Engineer: The target is an AsnC/Lrp ligand binding domain-containing transcription regulator from a Candidatus Lokiarchaeota archaeon.

Target sequence: MTVKALIFCKIFHSSTKRVVEQFNQISEIRKVFSLTGDYDILCEVQVENTEMLYKVFSEKIDPIEGIAKTNTHVIMKSWEK

Starting nanobody, numbered sequentially along the chain: QLQLVESGGGLVQAGGSLRLSCTASGFRRRQGWFRQGPGKEREFVASITSKGGRRYYADSVKGRFTISRDNAKNTLYLQMNSLKSEDTAVYYCATRRRHDSDLGGFTNEYYWGKGTRVTVSS

Predicted complex (target, then binder):
């Protein structure tokens, strides 16, 4: 029915607050996490299909200043308790 | 094939000005300037959209720096006025690119030039 994806974001210093505030304005971003390790922020995204994933990314996420790098993984399968 | 070449760096007295240039082959999309001071991480300075309509600046440089682009020459500029000692850094020209994977995933990251050094003395 829908596609879920994980977007790992590395954020330049001093930009995290502004970037997270903009993520919170994007309805397709369902969850935002602060991480330890090589990435700073993780976004869980839900869209109708992969074409919409690219569109949301290119139109709403990529224009945000302060993001150094993103790595997007499409969720193929999940297991829950 | 993307190549980014910066020029125009140098030594300048506080209060002075410098103009940086960046020539790119085959670049597209969004371009910008970043800088890295001694012992610091690379930080955003300014960006301009590919259509040349919107310009964005870090708060620390707003009102002092101006980004511009000459599309005919494939050249990006950074005019730096009222320079301060804290502006001392290596300045990098950058553009953002996407790389797709086999399973619908993708990365999006900046590609960088080698940088040009700016030193602001008191």
């Amino acid at each position: 029915m829908t596609v879920k994806a994980l977007i790992f974001c590395k954020i330049f210093h001093s930009s995290t607050k502004r970037v997270v505030e903009q993520f919170n304005q994007i309805s397709e971003i369902r969850k935002v996490f602060s991480l330890t390790g090589d990435y700073d922020i993780l976004c869980e995204v839900q869209v109708e299909n992969t074409e919409m994933l690219y569109k949301v990314f290119s139109e709403k996420i990529d224009p945000i200043e302060g993001i150094a790098k993103t790595n997007t993984h499409v969720i193929m399968k999940s297991w829950e308790k | 094939q993307l190549q980014l070449v910066e020029s125009g760096g140098g030594l300048v007295q506080a209060g002075g000005s410098l103009r940086l240039s960046c020539t790119a082959s085959g670049f597209r999309r969004r371009q910008g300037w970043f800088r890295q001071g001694p012992g610091k991480e690379r930080e955003f300075v300014a960006s301009i959209t590919s259509k040349g309509g919107r310009r964005y600046y870090a708060d620390s440089v707003k009102g002092r720096f101006t980004i511009s682009r000459d599309n005919a020459k494939n050249t990006l500029y950074l005019q730096m006025n009222s320079l301060k000692s804290e502006d001392t850094a290596v300045y990098y020209c950058a553009t953002r690119r996407r790389h797709d994977s086999d399973l619908g995933g993708f990365t999006n990251e900046y590609y960088w030039g080698k940088g040009t050094r700016v030193t602001v003395s008191s």

Analyst: All structures and outcomes here are computed predictions, untested by experiment.

Engineer: The nanobody's Arg30 rests against target Pro63 and forms a salt bridge with target Glu65. What does R30S do?

Analyst: This mutant is expected to be a weaker binder, so the starting design remains the current lead. Ser30 makes no lasting contact, although binder Arg29 picks up a salt bridge to target Asp62. Losing a positive charge near Glu65 is the likely cost.

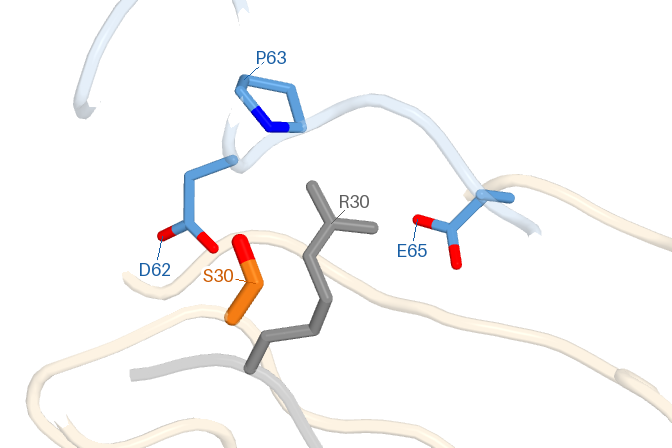
R30S beside target Asp62, Pro63 and Glu65, with the old side chain gray, the new one orange and target residues blue. In every panel, a dashed line is a polar contact in that particular model; the text follows the consensus of the predictions, so the two can differ.

Engineer: What about D102S? Binder Asp102 has no stable contact with the target.

Analyst: Predicted binding is about the same, and the swap is not kept. Ser102 doesn't engage the target either, which probably explains the indifference.

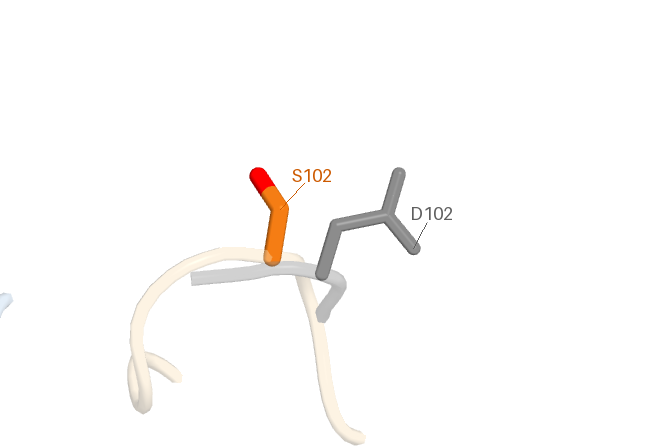
D102S, with no target residue near enough to be drawn.

Engineer: Next is R29Y+G105H+N108S. Binder Arg29 has no steady partner, and Gly105 grazes target Thr72 and Val74. Binder Asn108 touches target Phe57, hydrogen-bonds to Asp62 and pairs backbones with Thr70.

Analyst: The combination is expected to be a stronger binder and becomes the current lead. Tyr29 hydrogen-bonds to target Asp62, while His105 bonds to target Asn71 and lies against His73. Ser108 loses Phe57, keeps the other links and bonds further with Thr70. Elsewhere, binder Arg98 engages target Ser58 and Asp62, and binder Tyr56 leaves target Glu65. The richer polar network plausibly helps, but no single swap can be credited.

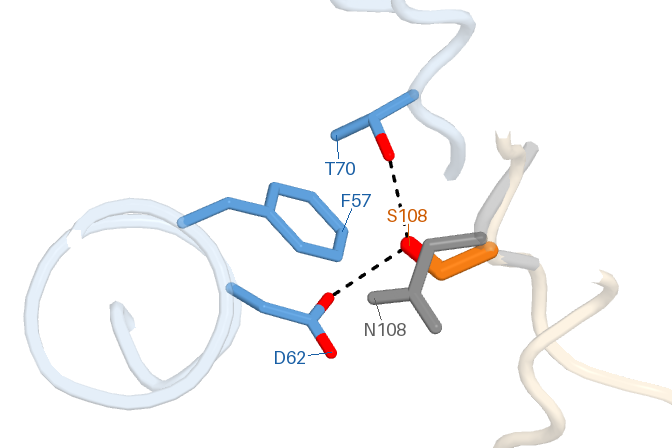
N108S with target Phe57, Asp62 and Thr70.

Engineer: Binder Tyr110 sits against target Phe12 and shares a backbone hydrogen bond with Ala68. How does Y110Q fare?

Analyst: A much weaker binder is expected, so tyrosine stays. Gln110 keeps the backbone bond and touches both residues. Binder Tyr29 loses its bond to target Asp62, whose backbone binder Arg96 now reaches. Glutamine may be a poor substitute for an aromatic ring against Phe12.

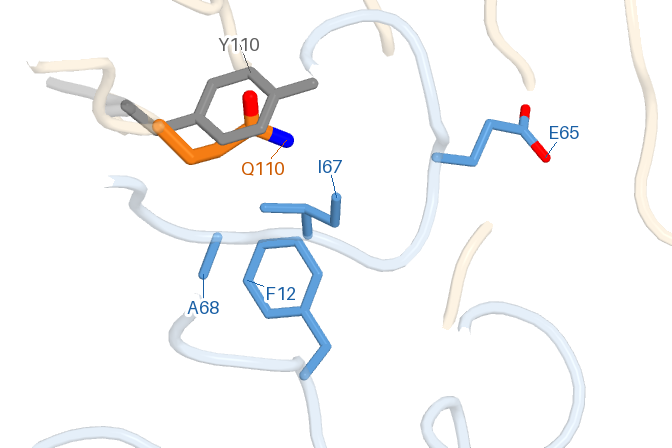
Y110Q among target Phe12, Glu65, Ile67 and Ala68.

Engineer: Consider R30P+R98N+F106M. Binder Arg30 pairs with target Glu65, and binder Arg98 with target Asp62 while also contacting Ser58. Binder Phe106 nestles among target Leu53, Tyr54, Phe57 and Thr72.

Analyst: This is expected to be a far weaker binder, and it is dropped. The nanobody can't be placed reliably, so there are no new contacts to read. Removing salt bridges and an aromatic anchor together may be too much, though their shares can't be separated.

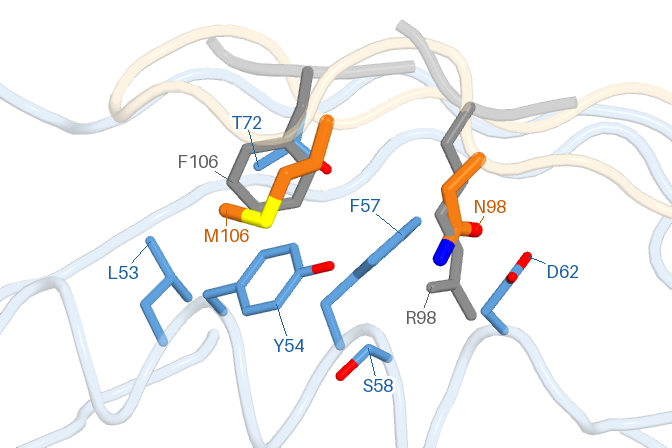
F106M and R98N with target Leu53, Tyr54, Phe57, Ser58, Asp62 and Thr72.

Engineer: Binder Gly104 only brushes target Thr72, His73 and Val74. What happens with G104L?

Analyst: It gives what is expected to be a stronger binder, and joins the current lead. Leu104 lies against Val74 and makes a backbone hydrogen bond with it, while binder Leu103 settles onto target Tyr54. Replacing flexible glycine probably steadies the loop along the target's strand and adds hydrophobic contact.

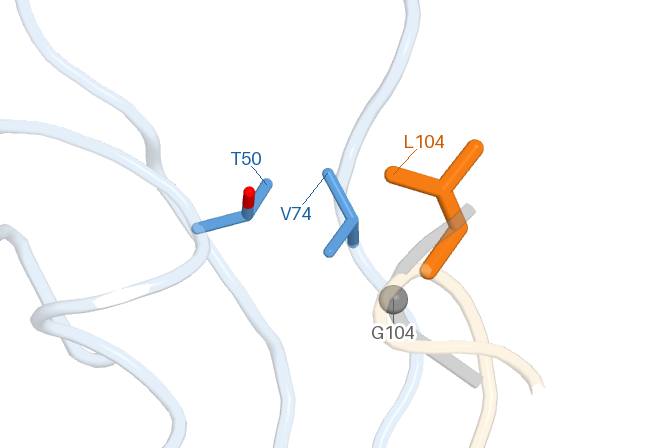
G104L near target Thr50 and Val74.

Engineer: And R96Y? Binder Arg96 forms a salt bridge with target Asp62 and hydrogen-bonds to the backbone of Ile67 and Ala68.

Analyst: The mutant is expected to be a much weaker binder, so arginine is retained. Tyr96 touches Asp62 and Ile67 but makes none of those polar links. Binder Tyr29 and Arg98 also lose hydrogen bonds. This site seems to need arginine's combination of charge and hydrogen-bond donors.

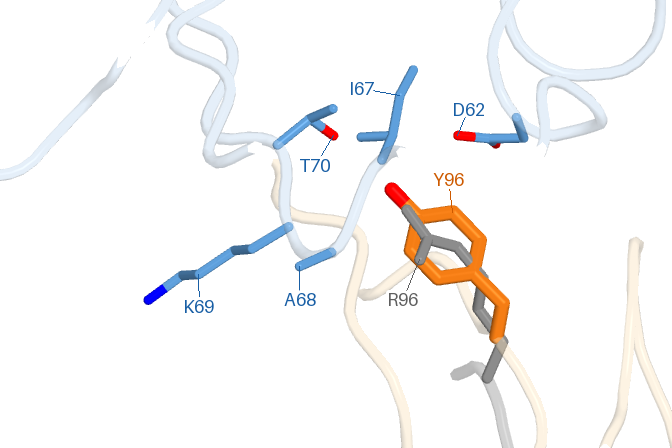
R96Y with target Asp62, Ile67, Ala68, Lys69 and Thr70.

Engineer: Binder Tyr29 bonds to target Asp62, binder Leu103 touches target Tyr54, and binder Thr107 meets target Asn71. What comes of Y29F+L103I+T107G?

Analyst: Predicted binding falls sharply, and the current lead stands. Phe29, lacking the hydroxyl, only skims Asp62. Ile103 has no persistent contact, and Gly107 hardly reaches the target. Each position gives something up and glycine may loosen the loop, so any of them could contribute.

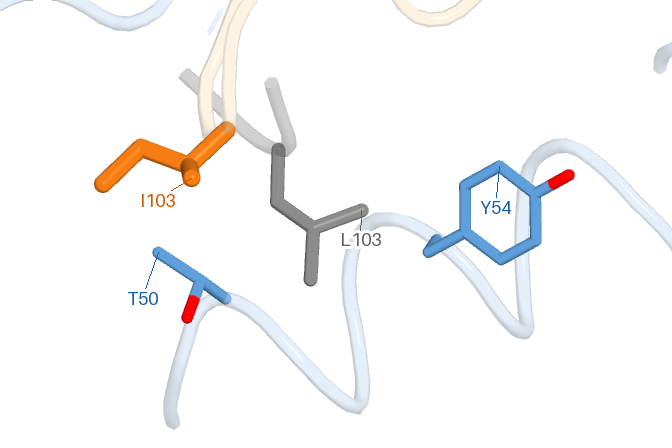
L103I beside target Thr50 and Tyr54.

Engineer: Binder Arg98 lies against target Ser58, bonds to its backbone and makes a salt bridge with Asp62. What does R98I give?

Analyst: A weaker binder is expected, and the swap is set aside. Ile98 contacts target Tyr54 and Phe57 instead, and binder Leu103 reaches target Glu51. The new packing apparently doesn't repay the lost polar links.

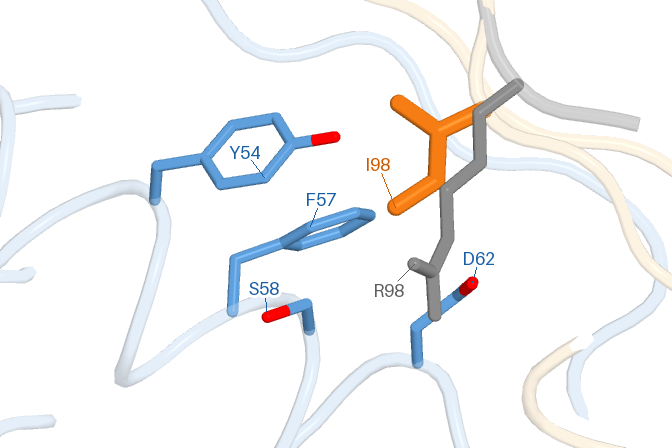
R98I with target Tyr54, Phe57, Ser58 and Asp62.

Engineer: In the current lead, binder Arg30 bonds to the backbone of target Asp62 and touches Pro63. How about R30K?

Analyst: With lysine, the nanobody is expected to be a stronger binder, so this is carried forward. Lys30 bonds to the Pro63 backbone and forms a salt bridge with target Glu65. Taken with the serine result, this suggests that a positive charge helps here and that lysine positions it better in this design.

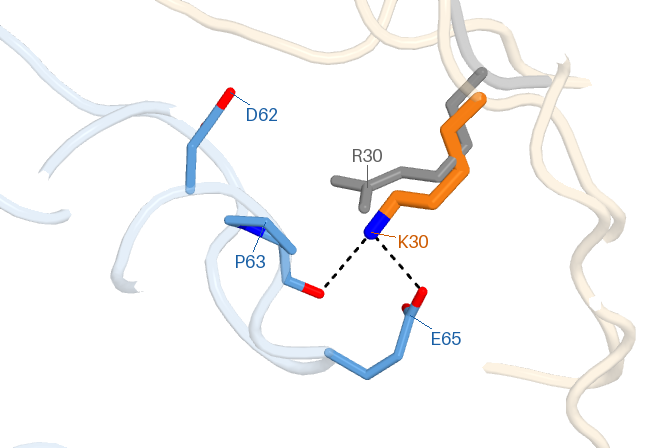
R30K beside target Asp62, Pro63 and Glu65.

Engineer: Binder Ser108 hydrogen-bonds to target Asp62 and pairs backbones with Thr70. What is the prediction for S108K?

Analyst: It is expected to be a far weaker binder, and serine stays. No dependable bound arrangement emerges. A long, positive side chain may fit badly where binder Arg96 and Arg98 already converge on Asp62.

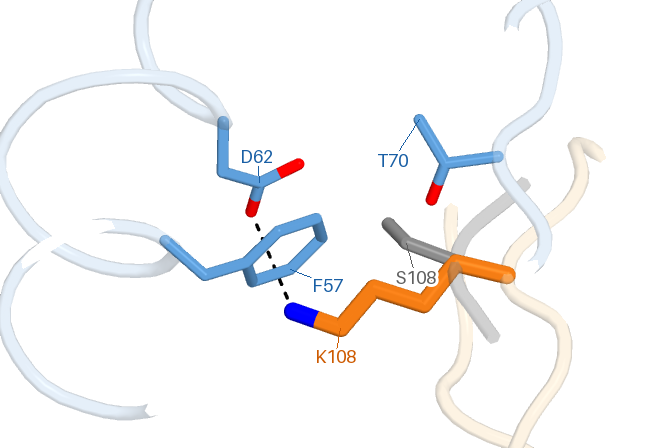
S108K with target Phe57, Asp62 and Thr70.

Engineer: Back to binder Arg98 and its links to target Ser58 and Asp62. What about R98V?

Analyst: Valine is expected to make a weaker binder, leaving the current lead unchanged. Val98 touches only target Phe57, and binder Asp100 loses its hold on target Tyr54. As with isoleucine, the missing salt bridge and backbone bond are the likely cause.

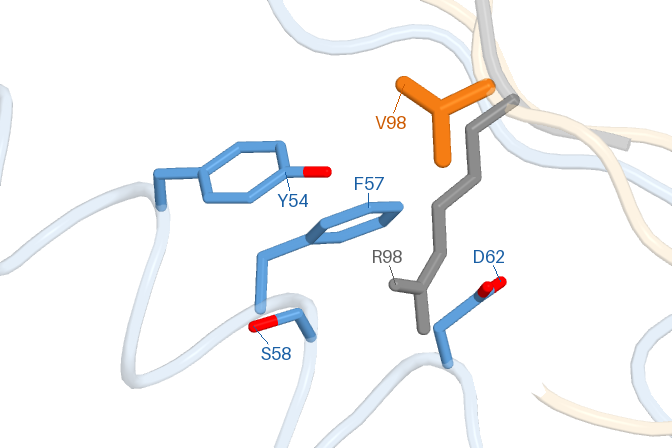
R98V near target Tyr54, Phe57, Ser58 and Asp62.

Engineer: Now take R96I+L104P+S108R. Binder Arg96 links to target Asp62, Ile67 and Ala68. Binder Leu104 pairs with target Val74, and binder Ser108 bonds to target Asp62 and Thr70.

Analyst: That mutant is expected to be a much weaker binder and is discarded. Ile96 loses steady contact. Pro104 still touches Val74 but has no amide hydrogen, and the backbone bond disappears. Arg108 keeps the Thr70 pairing, touches target Phe57 and forms a salt bridge with Asp62, while binder Arg98 leaves target Ser58. The new bridge apparently can't offset the combined losses.

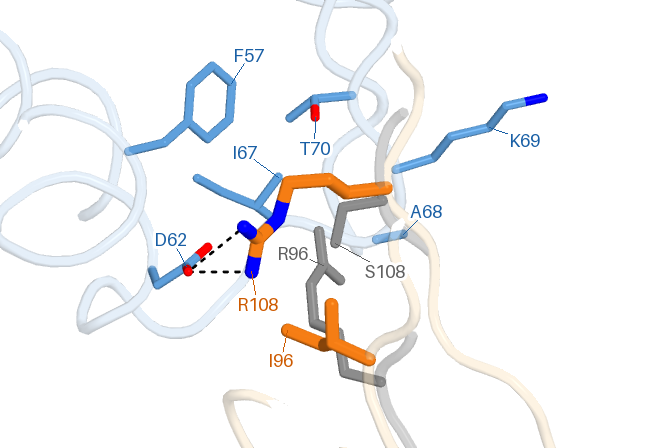
S108R and R96I with target Phe57, Asp62, Ile67, Ala68, Lys69 and Thr70.

Engineer: What if binder Arg98, with its contacts to target Ser58 and Asp62, undergoes R98K?

Analyst: Even with the charge preserved, a weaker binder is expected, so arginine remains. Lys98 lies against target Phe57 and holds neither Ser58 nor Asp62. Charge alone seems insufficient, and the reach and branched shape of arginine's guanidinium group probably matter.

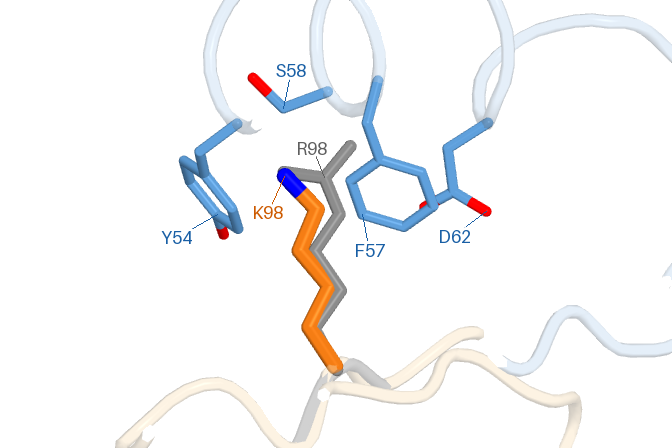
R98K among target Tyr54, Phe57, Ser58 and Asp62.

Engineer: Binder Asp100 and Leu103 both touch target Tyr54, the aspartate also through a hydrogen bond. Binder Thr107 contacts target Asn71. How does D100I+L103M+T107L compare?

Analyst: It is expected to be a weaker binder and isn't adopted. Ile100 and Met103 still touch Tyr54, with Met103 adding target Thr50, and Leu107 spans target Lys69 and Asn71. The hydrogen bond to Tyr54 is gone, as is binder Arg96's bond to target Ala68. Those losses may outweigh the broader packing.

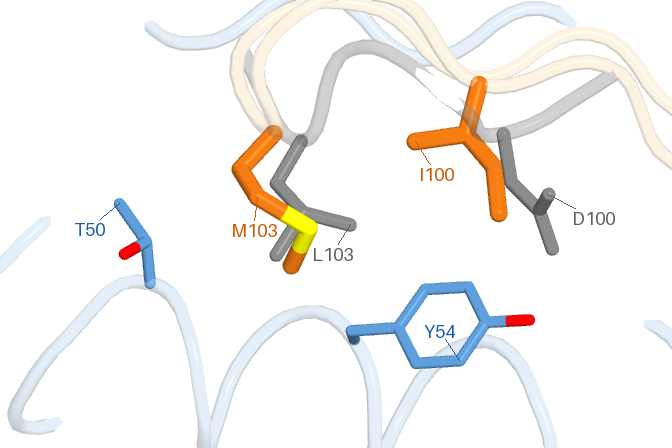
L103M and D100I beside target Thr50 and Tyr54.

Engineer: What about Y29I+L104I+H105W? Binder Tyr29 bonds to target Asp62, binder Leu104 pairs with target Val74, and binder His105 contacts target Asn71 and His73.

Analyst: The expectation is a far weaker binder, so the current lead holds. Ile104 and Trp105 reproduce their predecessors' contacts, while Ile29 only grazes Asp62. That lost hydrogen bond may contribute, but the contacts don't readily explain so large a drop.

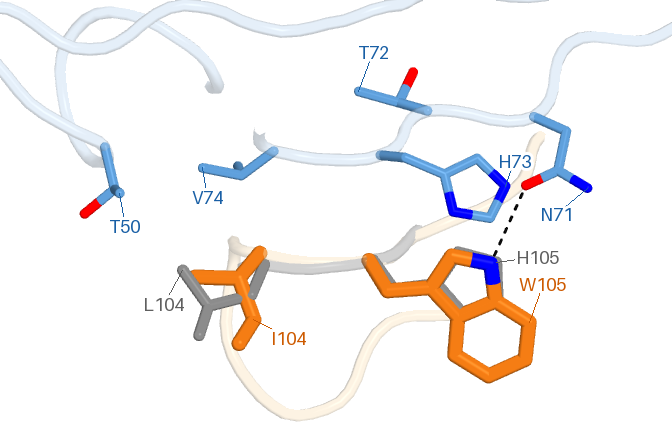
L104I and H105W with target Thr50, Asn71, Thr72, His73 and Val74.

Engineer: And R98L, replacing the binder arginine that holds target Ser58 and Asp62?

Analyst: Leucine is expected to give a much weaker binder and is not kept. Leu98 gives up both partners and moves against target Tyr54, which binder Asp100 and Phe106 no longer contact. Displacing those neighbours may be why it costs more than isoleucine, valine or lysine.

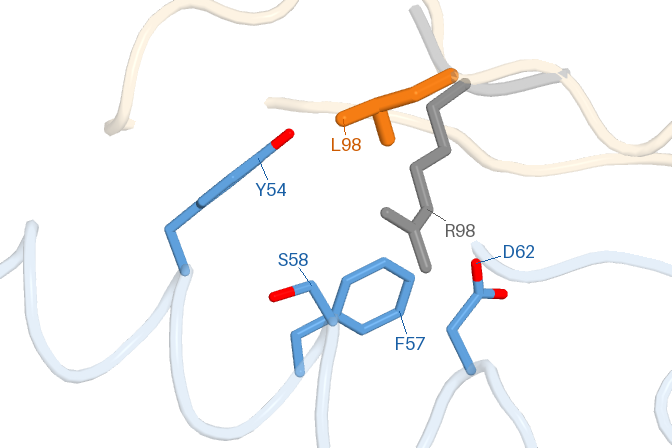
R98L with target Tyr54, Phe57, Ser58 and Asp62.

Engineer: Binder Tyr110 rests on target Phe12. What does Y110D do?

Analyst: This mutant is expected to be a far weaker binder, so Tyr110 is retained. The prediction settles on no trustworthy placement. As with glutamine, a polar side chain without a ring probably suits Phe12 poorly, and burying a charge would add a penalty.

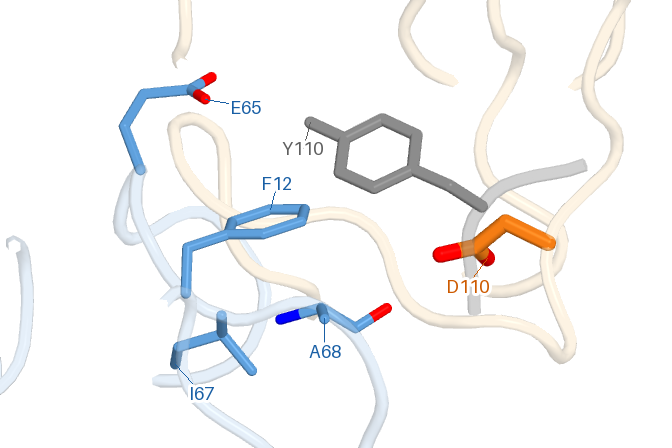
Y110D laid onto the earlier design's pose, with target Phe12, Glu65, Ile67 and Ala68.

Engineer: Binder Phe106 contacts target Leu53, Tyr54, Phe57 and Thr72, and pairs backbones with Thr72. How does F106L fare?

Analyst: A weaker binder is expected, and phenylalanine stays. Leu106 keeps the backbone pairing and touches Tyr54 and Phe57, but no longer fits against Leu53 or Thr72. The smaller side chain probably fills this hydrophobic site less completely.

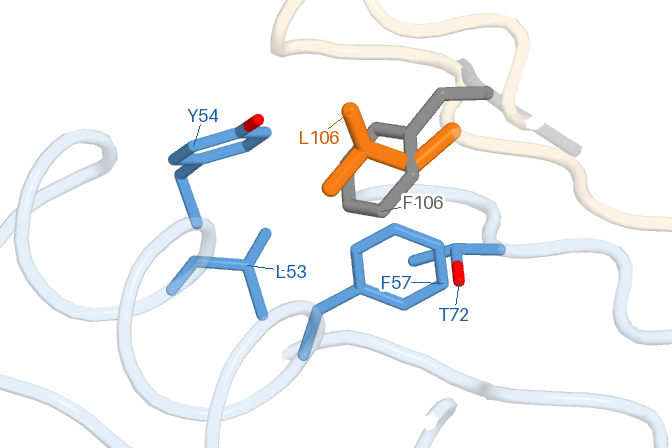
F106L among target Leu53, Tyr54, Phe57 and Thr72.

Engineer: Which design comes out best overall?

Analyst: The one carrying R29Y+R30K+G104L+G105H+N108S. It is expected to be a much stronger binder than the starting nanobody, and its interface is predicted with confidence.

Its sequence: QLQLVESGGGLVQAGGSLRLSCTASGFRYKQGWFRQGPGKEREFVASITSKGGRRYYADSVKGRFTISRDNAKNTLYLQMNSLKSEDTAVYYCATRRRHDSDLLHFTSEYYWGKGTRVTVSS

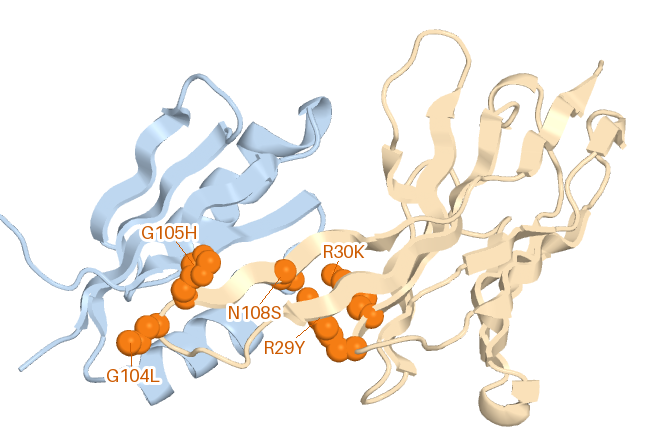
The final complex, with the target pale blue, the binder pale orange and side chains that differ from the start as orange spheres.

Engineer: What does this target want from a binder?

Analyst: The predictions favor a polar network around target Asp62. Binder Arg96 and Arg98 supply salt bridges while also bonding to the target's backbone. Binder Tyr29 and a small Ser108 add hydrogen bonds, though they arrive together with His105 and their separate benefits are unknown. Nearby, lysine at binder position 30 suits target Glu65.

They also favor a loop that pairs its backbone with the target's strand at Thr70, Thr72 and Val74, with leucine preferred to glycine at binder position 104. Aromatic rings suit the hydrophobic sites: binder Phe106 against target Leu53, Tyr54 and Phe57, and binder Tyr110 against target Phe12.

The predictions argue against trading polar links for hydrophobic contact, putting a long positive side chain at binder position 108, or removing the rings at 106 and 110. Nor do they treat lysine and arginine as interchangeable: lysine is favored at binder position 30, and arginine at 98.